# Mutating a minibinder against D,D-heptose 1,7-bisphosphate phosphatase

The target was D,D-heptose 1,7-bisphosphate phosphatase from Ferroplasma.

Target sequence: MAGKRKAVFVDRDGTLNYDTGYTHKLSDLKIYDDIIPILKEYYDQNYIIIVVTNQSGIGREYYTVEDMEAFNNKLAEELMKYGVKIEEFFYCPHLPDQGCKCRKPGTGMIEEAAKKYNIDIKNSVVIGDRTSVDGTMARKLGIKFIKVHGYD

Starting binder sequence: QSDPARYTTMAALFEAGGRLIRRVLSGDDDAQQETLYKLNNAKSIEEQRRVLREFQARYERLMQ

Co-folded model of the target and the binder:
């Protein structure tokens, strides 16, 4: 099999942008200053950058997939201005106790992304602000976790 | 009416409060997201304090 790509699996809310609670409004988009140089370093080393995000507001019908996609597109556009390309946003729309495989700290979104993009999970990294969610997901996969912003 | 010094101090408390809310309420998605929403949409320092006081009470119950 051709050589696999390494990836950065990065959280959205609380990591890329401020979490405003069920974050979906374009007017609420505010990007953290410190995440950009971190992502740029990995991107310049040919890591593919993939967002993995829990979006329970969709399952609660507080906003739509279309609302989320508009927010994600604006976020991706802003990061591109700094030379950081997001390859794809993977999301879990489910309620917390719905028993799905995608909701973090579950690993389903990373597994789906790795299949789609032929990712070398073992040599990839997870970046997030919550050890109990993003860190636990990384530990289940045996990969590096880089914590930003959070109180843990 | 906001005072620049009070607003600057409150902005710092808002950011720290938001990150703490995300950590502490990680096990209760509804409470976490609703509290962050209320904090983001508070229209005064007094309203922000009320939201944070409600969070503190919930946190104290979780730590029992």

All structures and binding outcomes described here were computed, and none was measured.

## Round 1: N40Q

The mutation N40Q was predicted to be severely damaging relative to the starting design, which served as the first reference. N40, in the binder's second helix, had rested against target T20 and hydrogen-bonded to target D28. With glutamine there, the binder could not be placed reliably on the target. The extra methylene may have carried the amide beyond its partner, although no dependable structure was available to show this.

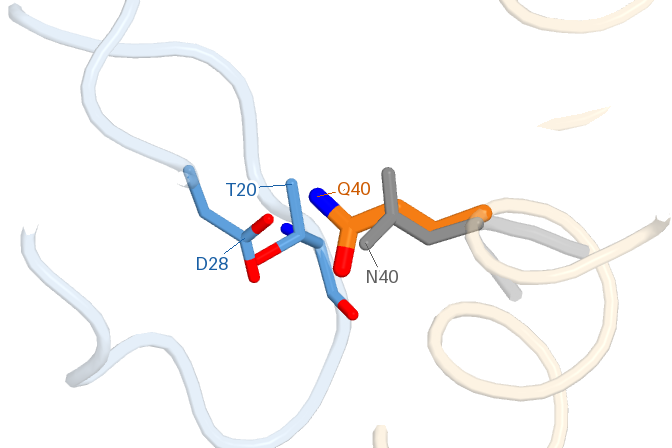
N40Q near target T20 and D28, with the variant laid onto the reference pose, the old side chain in gray, the new one in orange and target residues in blue. Only one of the repeated predictions is pictured each time, with dashes for its possible hydrogen bonds; some don't hold up in repeat predictions, and the text doesn't count them.

## Round 2: R22E

With R22E, in the first helix, the design was expected to be a weaker binder, and the reference stood. Binder R22 had formed salt bridges with target D11, D19 and D129 and a hydrogen bond to the backbone of target D13, despite lying near the positive target R130. The variant's pose was uncertain, but a carboxylate would plausibly be repelled by these aspartates.

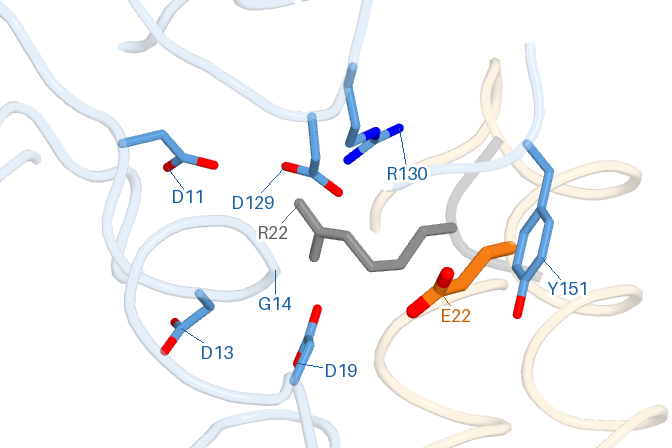
R22E with target D11, D13, D19, D129 and R130 among the surrounding residues.

## Round 3: R19E

R19E, also in the first helix, was predicted to be highly advantageous, and the variant became the reference. The arginine had lain against target H149 and Y151, hydrogen-bonding to the H149 backbone. The glutamate instead made a hydrogen bond to target Y151, and the whole binder shifted.

In the new pose, binder F14 met target T20, while binder R22 gave up its salt bridge with target D11 and gained a hydrogen bond to the backbone of target D19 and contact with target Y151. Binder E15 and L20 left target Y18 and Y151, respectively. The benefit may therefore have come from the rearrangement as well as from the glutamate's own contact.

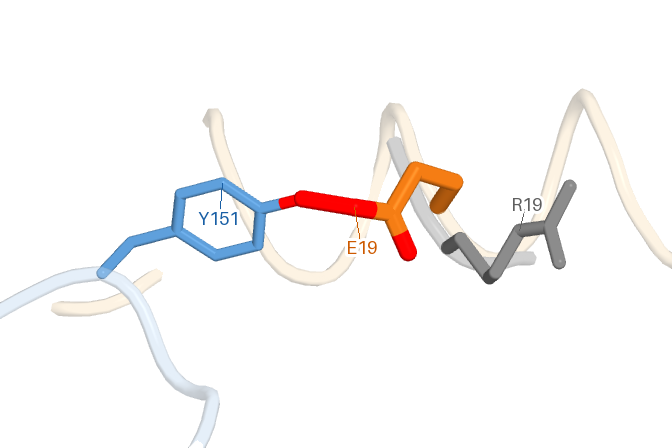
R19E beside target Y151, with the old binder laid onto the new pose.

## Round 4: E19Y/D30K/Q33S

The combination E19Y/D30K/Q33S was expected to give a much weaker binder and was not retained. Binder Y19 touched target Y151 without the glutamate's hydrogen bond. In the second helix, D30K replaced a salt bridge to target R60 with a close approach of positive charges. Binder S33 still touched target Y22 but lacked the glutamine's hydrogen bonds to target D19 and the Y22 backbone. Binder E34 also lost its hydrogen bonds to target Y22 and Y62. Repulsion and lost polar contacts could both have contributed, and no single mutation could be blamed.

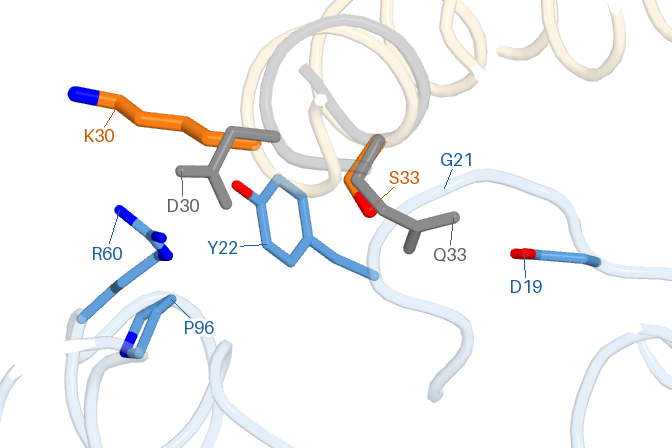
Q33S and D30K with target D19, G21, Y22, R60 and P96.

## Round 5: R22M

R22M was predicted to be strongly damaging, so the arginine stayed. Methionine lay against target D19 and Y151, the same residues that arginine had reached, but it could not donate the hydrogen bond to the D19 backbone. The bond between binder E19 and target Y151 disappeared too. A long, flexible side chain seemed insufficient here without the charged, hydrogen-bonding guanidinium group.

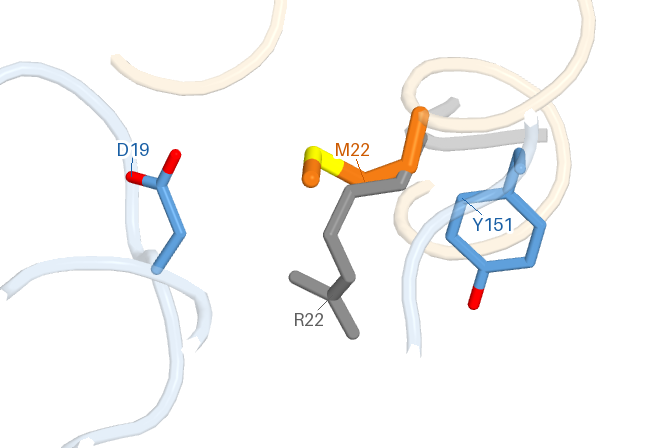
R22M alongside target D19 and Y151.

## Round 6: Y37A

The Y37A variant was expected to be a weaker binder and was set aside. In the binder's second helix, the tyrosine ring had nestled against target Y22 and Y62, whereas alanine touched only target G21. Binder N40 gained contact with target T20, but binder R22 lost its hydrogen bond to the backbone of target D19. The likeliest cost was the aromatic packing, which a methyl group could not replace.

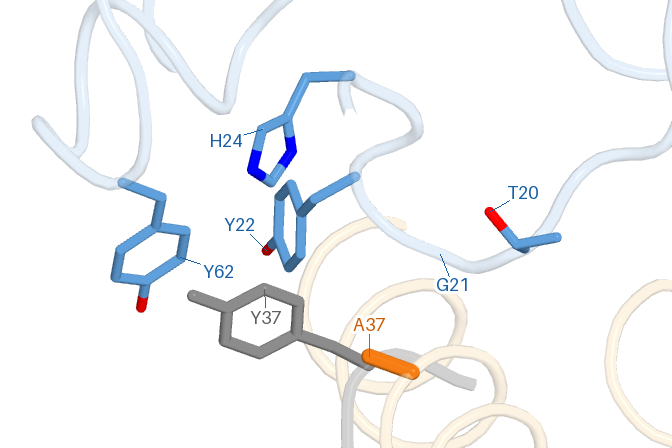
Y37A with target T20, G21, Y22, H24 and Y62.

## Round 7: S2L

S2L was predicted to be advantageous and joined R19E in the reference. Position 2 lay in a loop at the binder's N terminus, where neither serine nor leucine made lasting contact with the target. The interface contacts did not explain the gain.

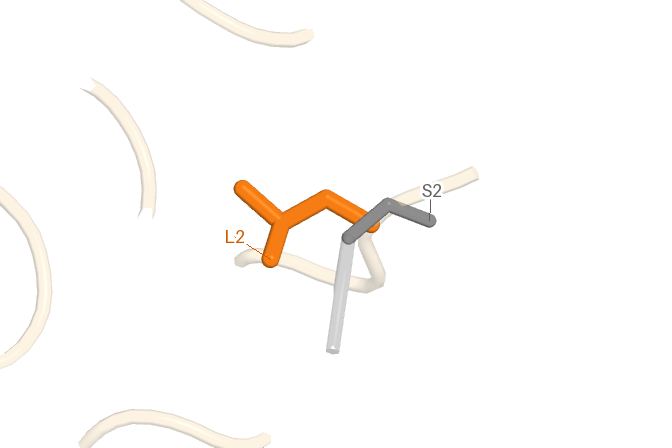
S2L on the binder, with no target residue near enough to be drawn.

## Round 8: F14Y

Introducing F14Y into the first helix gave what was expected to be a weaker binder, and phenylalanine was kept. Binder F14 had sat against target T20, but tyrosine only grazed it. Threonine offers a small nonpolar surface through its methyl group, and the added hydroxyl, which needs room and a polar partner, may have kept the ring from settling there.

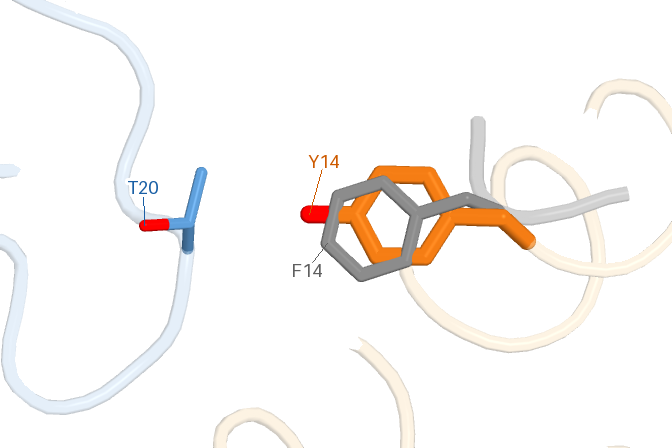
F14Y next to target T20.

## Round 9: E19F

E19F was predicted to be damaging and was not carried forward. Phenylalanine leaned on target Y151 in place of the glutamate's hydrogen bond. Elsewhere, binder N40 gained contact with target T20, but binder S26, D29 and Y37 lost their packing against target Y151, R130 and Y62, respectively. Pairing aromatic rings is often favorable, yet here it appeared to be a poor exchange for an acidic side chain.

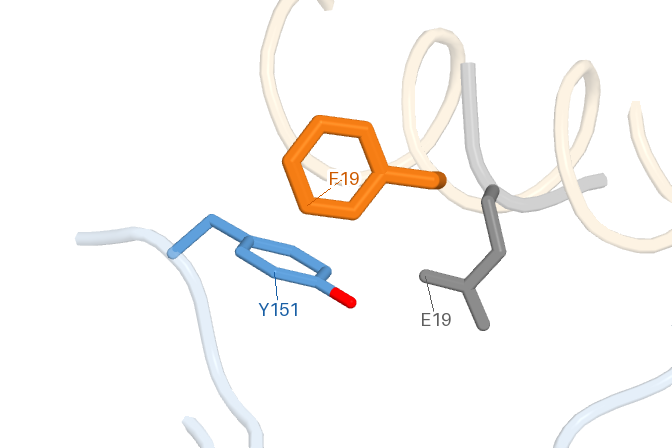
E19F beside target Y151.

## Round 10: S26W/D29A/R61Y

With S26W/D29A/R61Y, the design was expected to be a stronger binder, and all three mutations entered the reference. S26, in the loop between the binder's first two helices, had touched only target Y151. Tryptophan spread across target D129, R130, G150, Y151 and D152, made a hydrogen bond to D152, and bonded through its backbone to R130.

Binder D29, in the second helix, had formed salt bridges with target R103 and R130, whereas alanine merely brushed R130. Position 61, in the binder's third helix, had no persistent target contact before or after, and binder R22 ceased to pack against target Y151. The broad indole ring offered a plausible explanation for the gain, but the mutations were not tested separately, so their shares remained unknown.

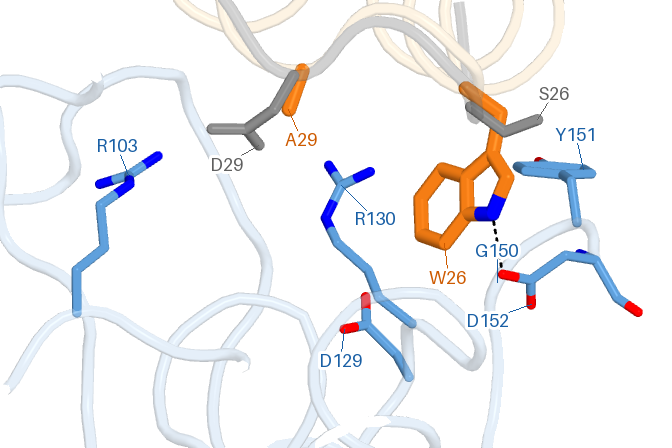
S26W and D29A with target R103, D129, R130, G150, Y151 and D152.

## Round 11: F14A

F14A was predicted to be damaging, leaving the reference unchanged. Alanine no longer reached target T20. Binder N40 traded its hydrogen bond to target D28 for packing against target T20 and a bond to that residue's backbone, and binder R22 gained a salt bridge with target D19. These additions apparently did not compensate. Together with F14Y, the result suggested that position 14 was best served by a large, wholly nonpolar side chain.

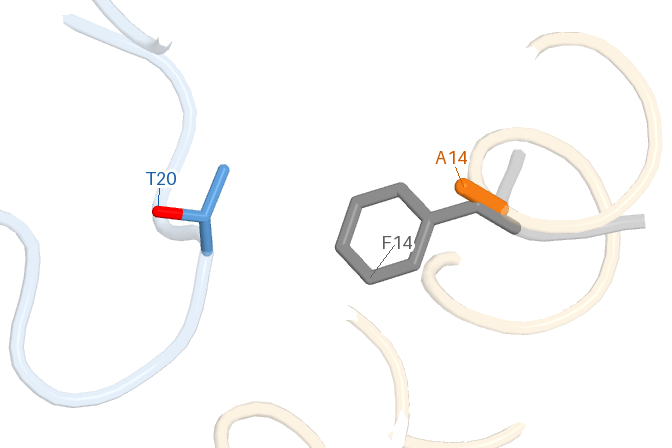
F14A near target T20.

## Round 12: R22I/E34S/N41I

The R22I/E34S/N41I variant was expected to be a far weaker binder and was dropped. In the reference, binder R22 only skimmed target D19 and Y151. In the second helix, binder E34 hydrogen-bonded to target Y22 and Y62 and formed a salt bridge with target R60, while binder N41 hydrogen-bonded to target K25. No trustworthy pose emerged for the variant. Removing these polar groups together probably undermined the interface, though their individual importance could not be resolved.

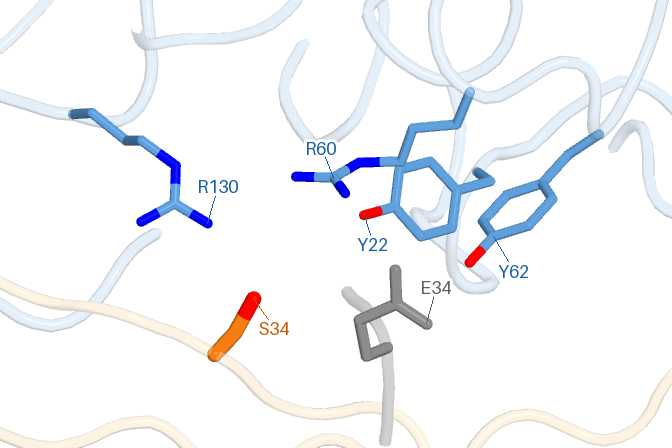
E34S with target Y22, R60, Y62 and R130, the variant being laid onto the reference pose.

## Round 13: Y37F

Y37F was predicted to be tolerated, with essentially no change, and the reference kept its tyrosine. Phenylalanine preserved the packing against target Y22 and Y62. Read alongside Y37A, this implied that the ring did the useful work at binder position 37 and that the hydroxyl was dispensable.

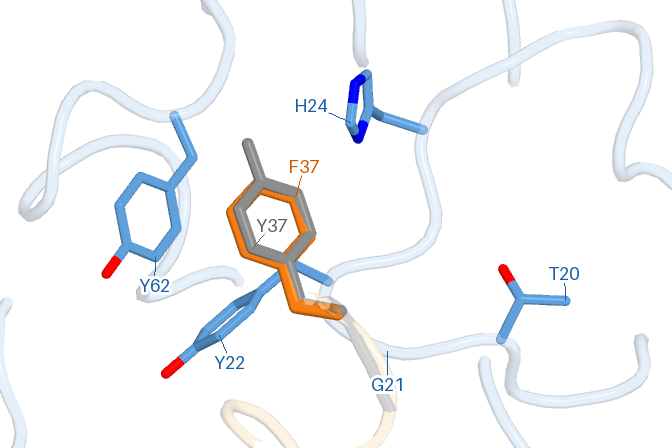
Y37F among target T20, G21, Y22, H24 and Y62.

## Round 14: L36F

L36F, in the second helix, was predicted to be highly damaging and was not adopted. Leucine had fitted against target T20 and G21, but with phenylalanine the binder's position became uncertain. Because glycine has no side chain, packing against it means lying close to the backbone, which may have left no room for a larger, rigid ring.

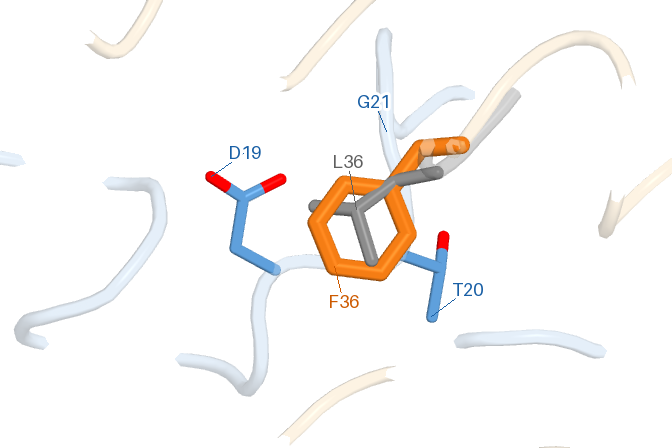
L36F near target D19, T20 and G21, with the variant superimposed on the reference pose.

## Round 15: E19D

The E19D variant was expected to be neither a stronger nor a weaker binder, and glutamate remained in the reference. The shorter aspartate made only glancing contact with target Y151 and lost the hydrogen bond. Since that loss had no evident cost, while arginine and phenylalanine had both fared worse than glutamate, negative charge at binder position 19 may have mattered more than the bond itself.

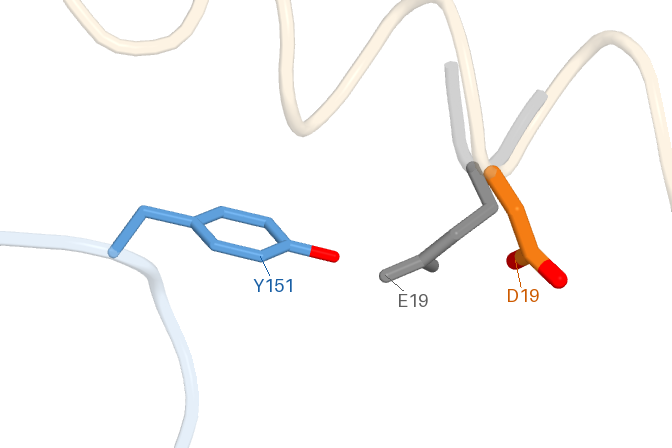
E19D next to target Y151.

## Round 16: Q33W

Q33W was predicted to be damaging, and glutamine was retained. Binder Q33 had hydrogen-bonded to target D19 and to the backbone of target Y22. Tryptophan kept a bond to target D19 and pressed against target D13, D19, G21 and Y22, but the backbone bond was gone. Serine had also lacked it in round 4, which suggested that the reach and bonding pattern of the glutamine amide were worth more here than added contact surface.

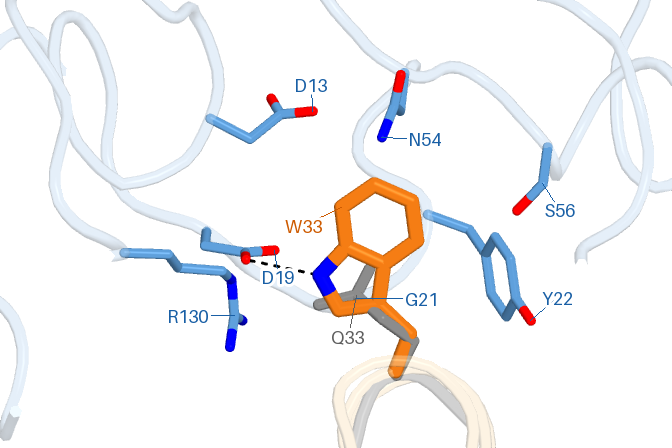
Q33W with neighboring target residues including D13, D19, G21 and Y22.

## Round 17: F14D/E19G/W26Q

Combining F14D/E19G/W26Q produced what was expected to be a much weaker binder, and the reference held. The mutations removed the phenyl ring lying on target T20, the carboxylate bonded to target Y151, and the indole covering the target loops around R130 and Y151. Glycine may also have destabilized the binder's first helix. The variant could not be positioned with confidence, and the loss could not be assigned to any one change.

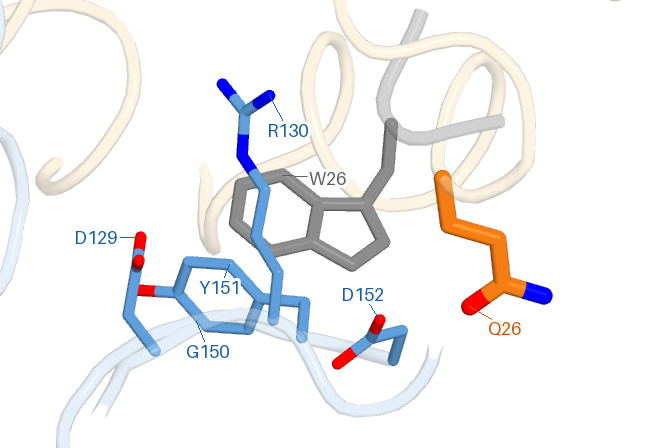
W26Q with target D129, R130, G150, Y151 and D152.

## The best design

The best design was the reference established in round 10, which carried S2L/R19E/S26W/D29A/R61Y. It was expected to be a much stronger binder than the starting design, and its interface was modelled with confidence.

Final binder sequence: QLDPARYTTMAALFEAGGELIRRVLWGDADAQQETLYKLNNAKSIEEQRRVLREFQARYEYLMQ

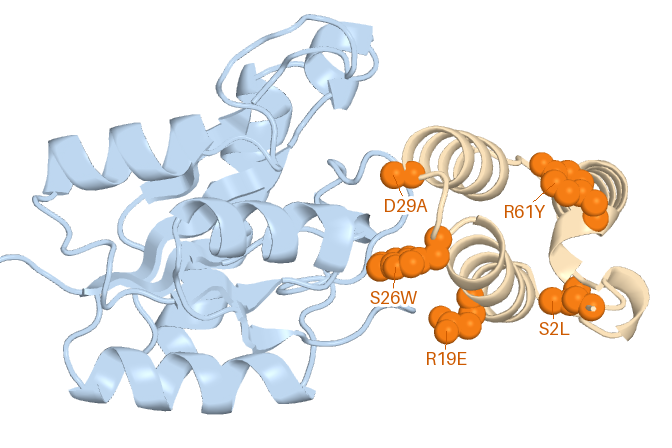
The whole final complex, with the target in pale blue, the binder in pale orange and the side chains that differ from the start as orange spheres.

## What the target wants from a binder

Along the binder's second helix, the predictions favored closely fitted packing surrounded by polar contacts. The packing came from leucine at position 36 against target T20 and G21, and from tyrosine or phenylalanine at 37 against target Y22 and Y62. Glutamine was preferred at 33 for target D19 and the Y22 backbone, and asparagine at 40 for target D28. The acidic binder residues D30 and E34 paired with target R60, and binder N41 bonded to target K25, although these were changed only in combinations. Binder Q32 bonded to target R130 and was never varied.

In the binder's first helix, the predictions favored phenylalanine at 14 against target T20, an acidic residue at 19 near target Y151, and arginine at 22, even though its final contacts were light. Binder R23, also never varied, rested on target Y151. Tryptophan at binder position 26 spanned the target loops bearing R130 and Y151 and was favored as part of a set with D29A and R61Y. Leucine at position 2 helped for reasons the contacts did not reveal.

The predictions disfavored lengthening binder N40, enlarging L36 or Q33, removing the ring at 14 or 37, adding a hydroxyl at 14, placing arginine or phenylalanine at 19, and replacing R22. A positive charge facing target R60 was probably also unfavorable. Added bulk accompanied a gain in the binder's loop at position 26, whereas the positions facing the target loop from D19 to Y22 appeared to need side chains closely matched in size and polarity.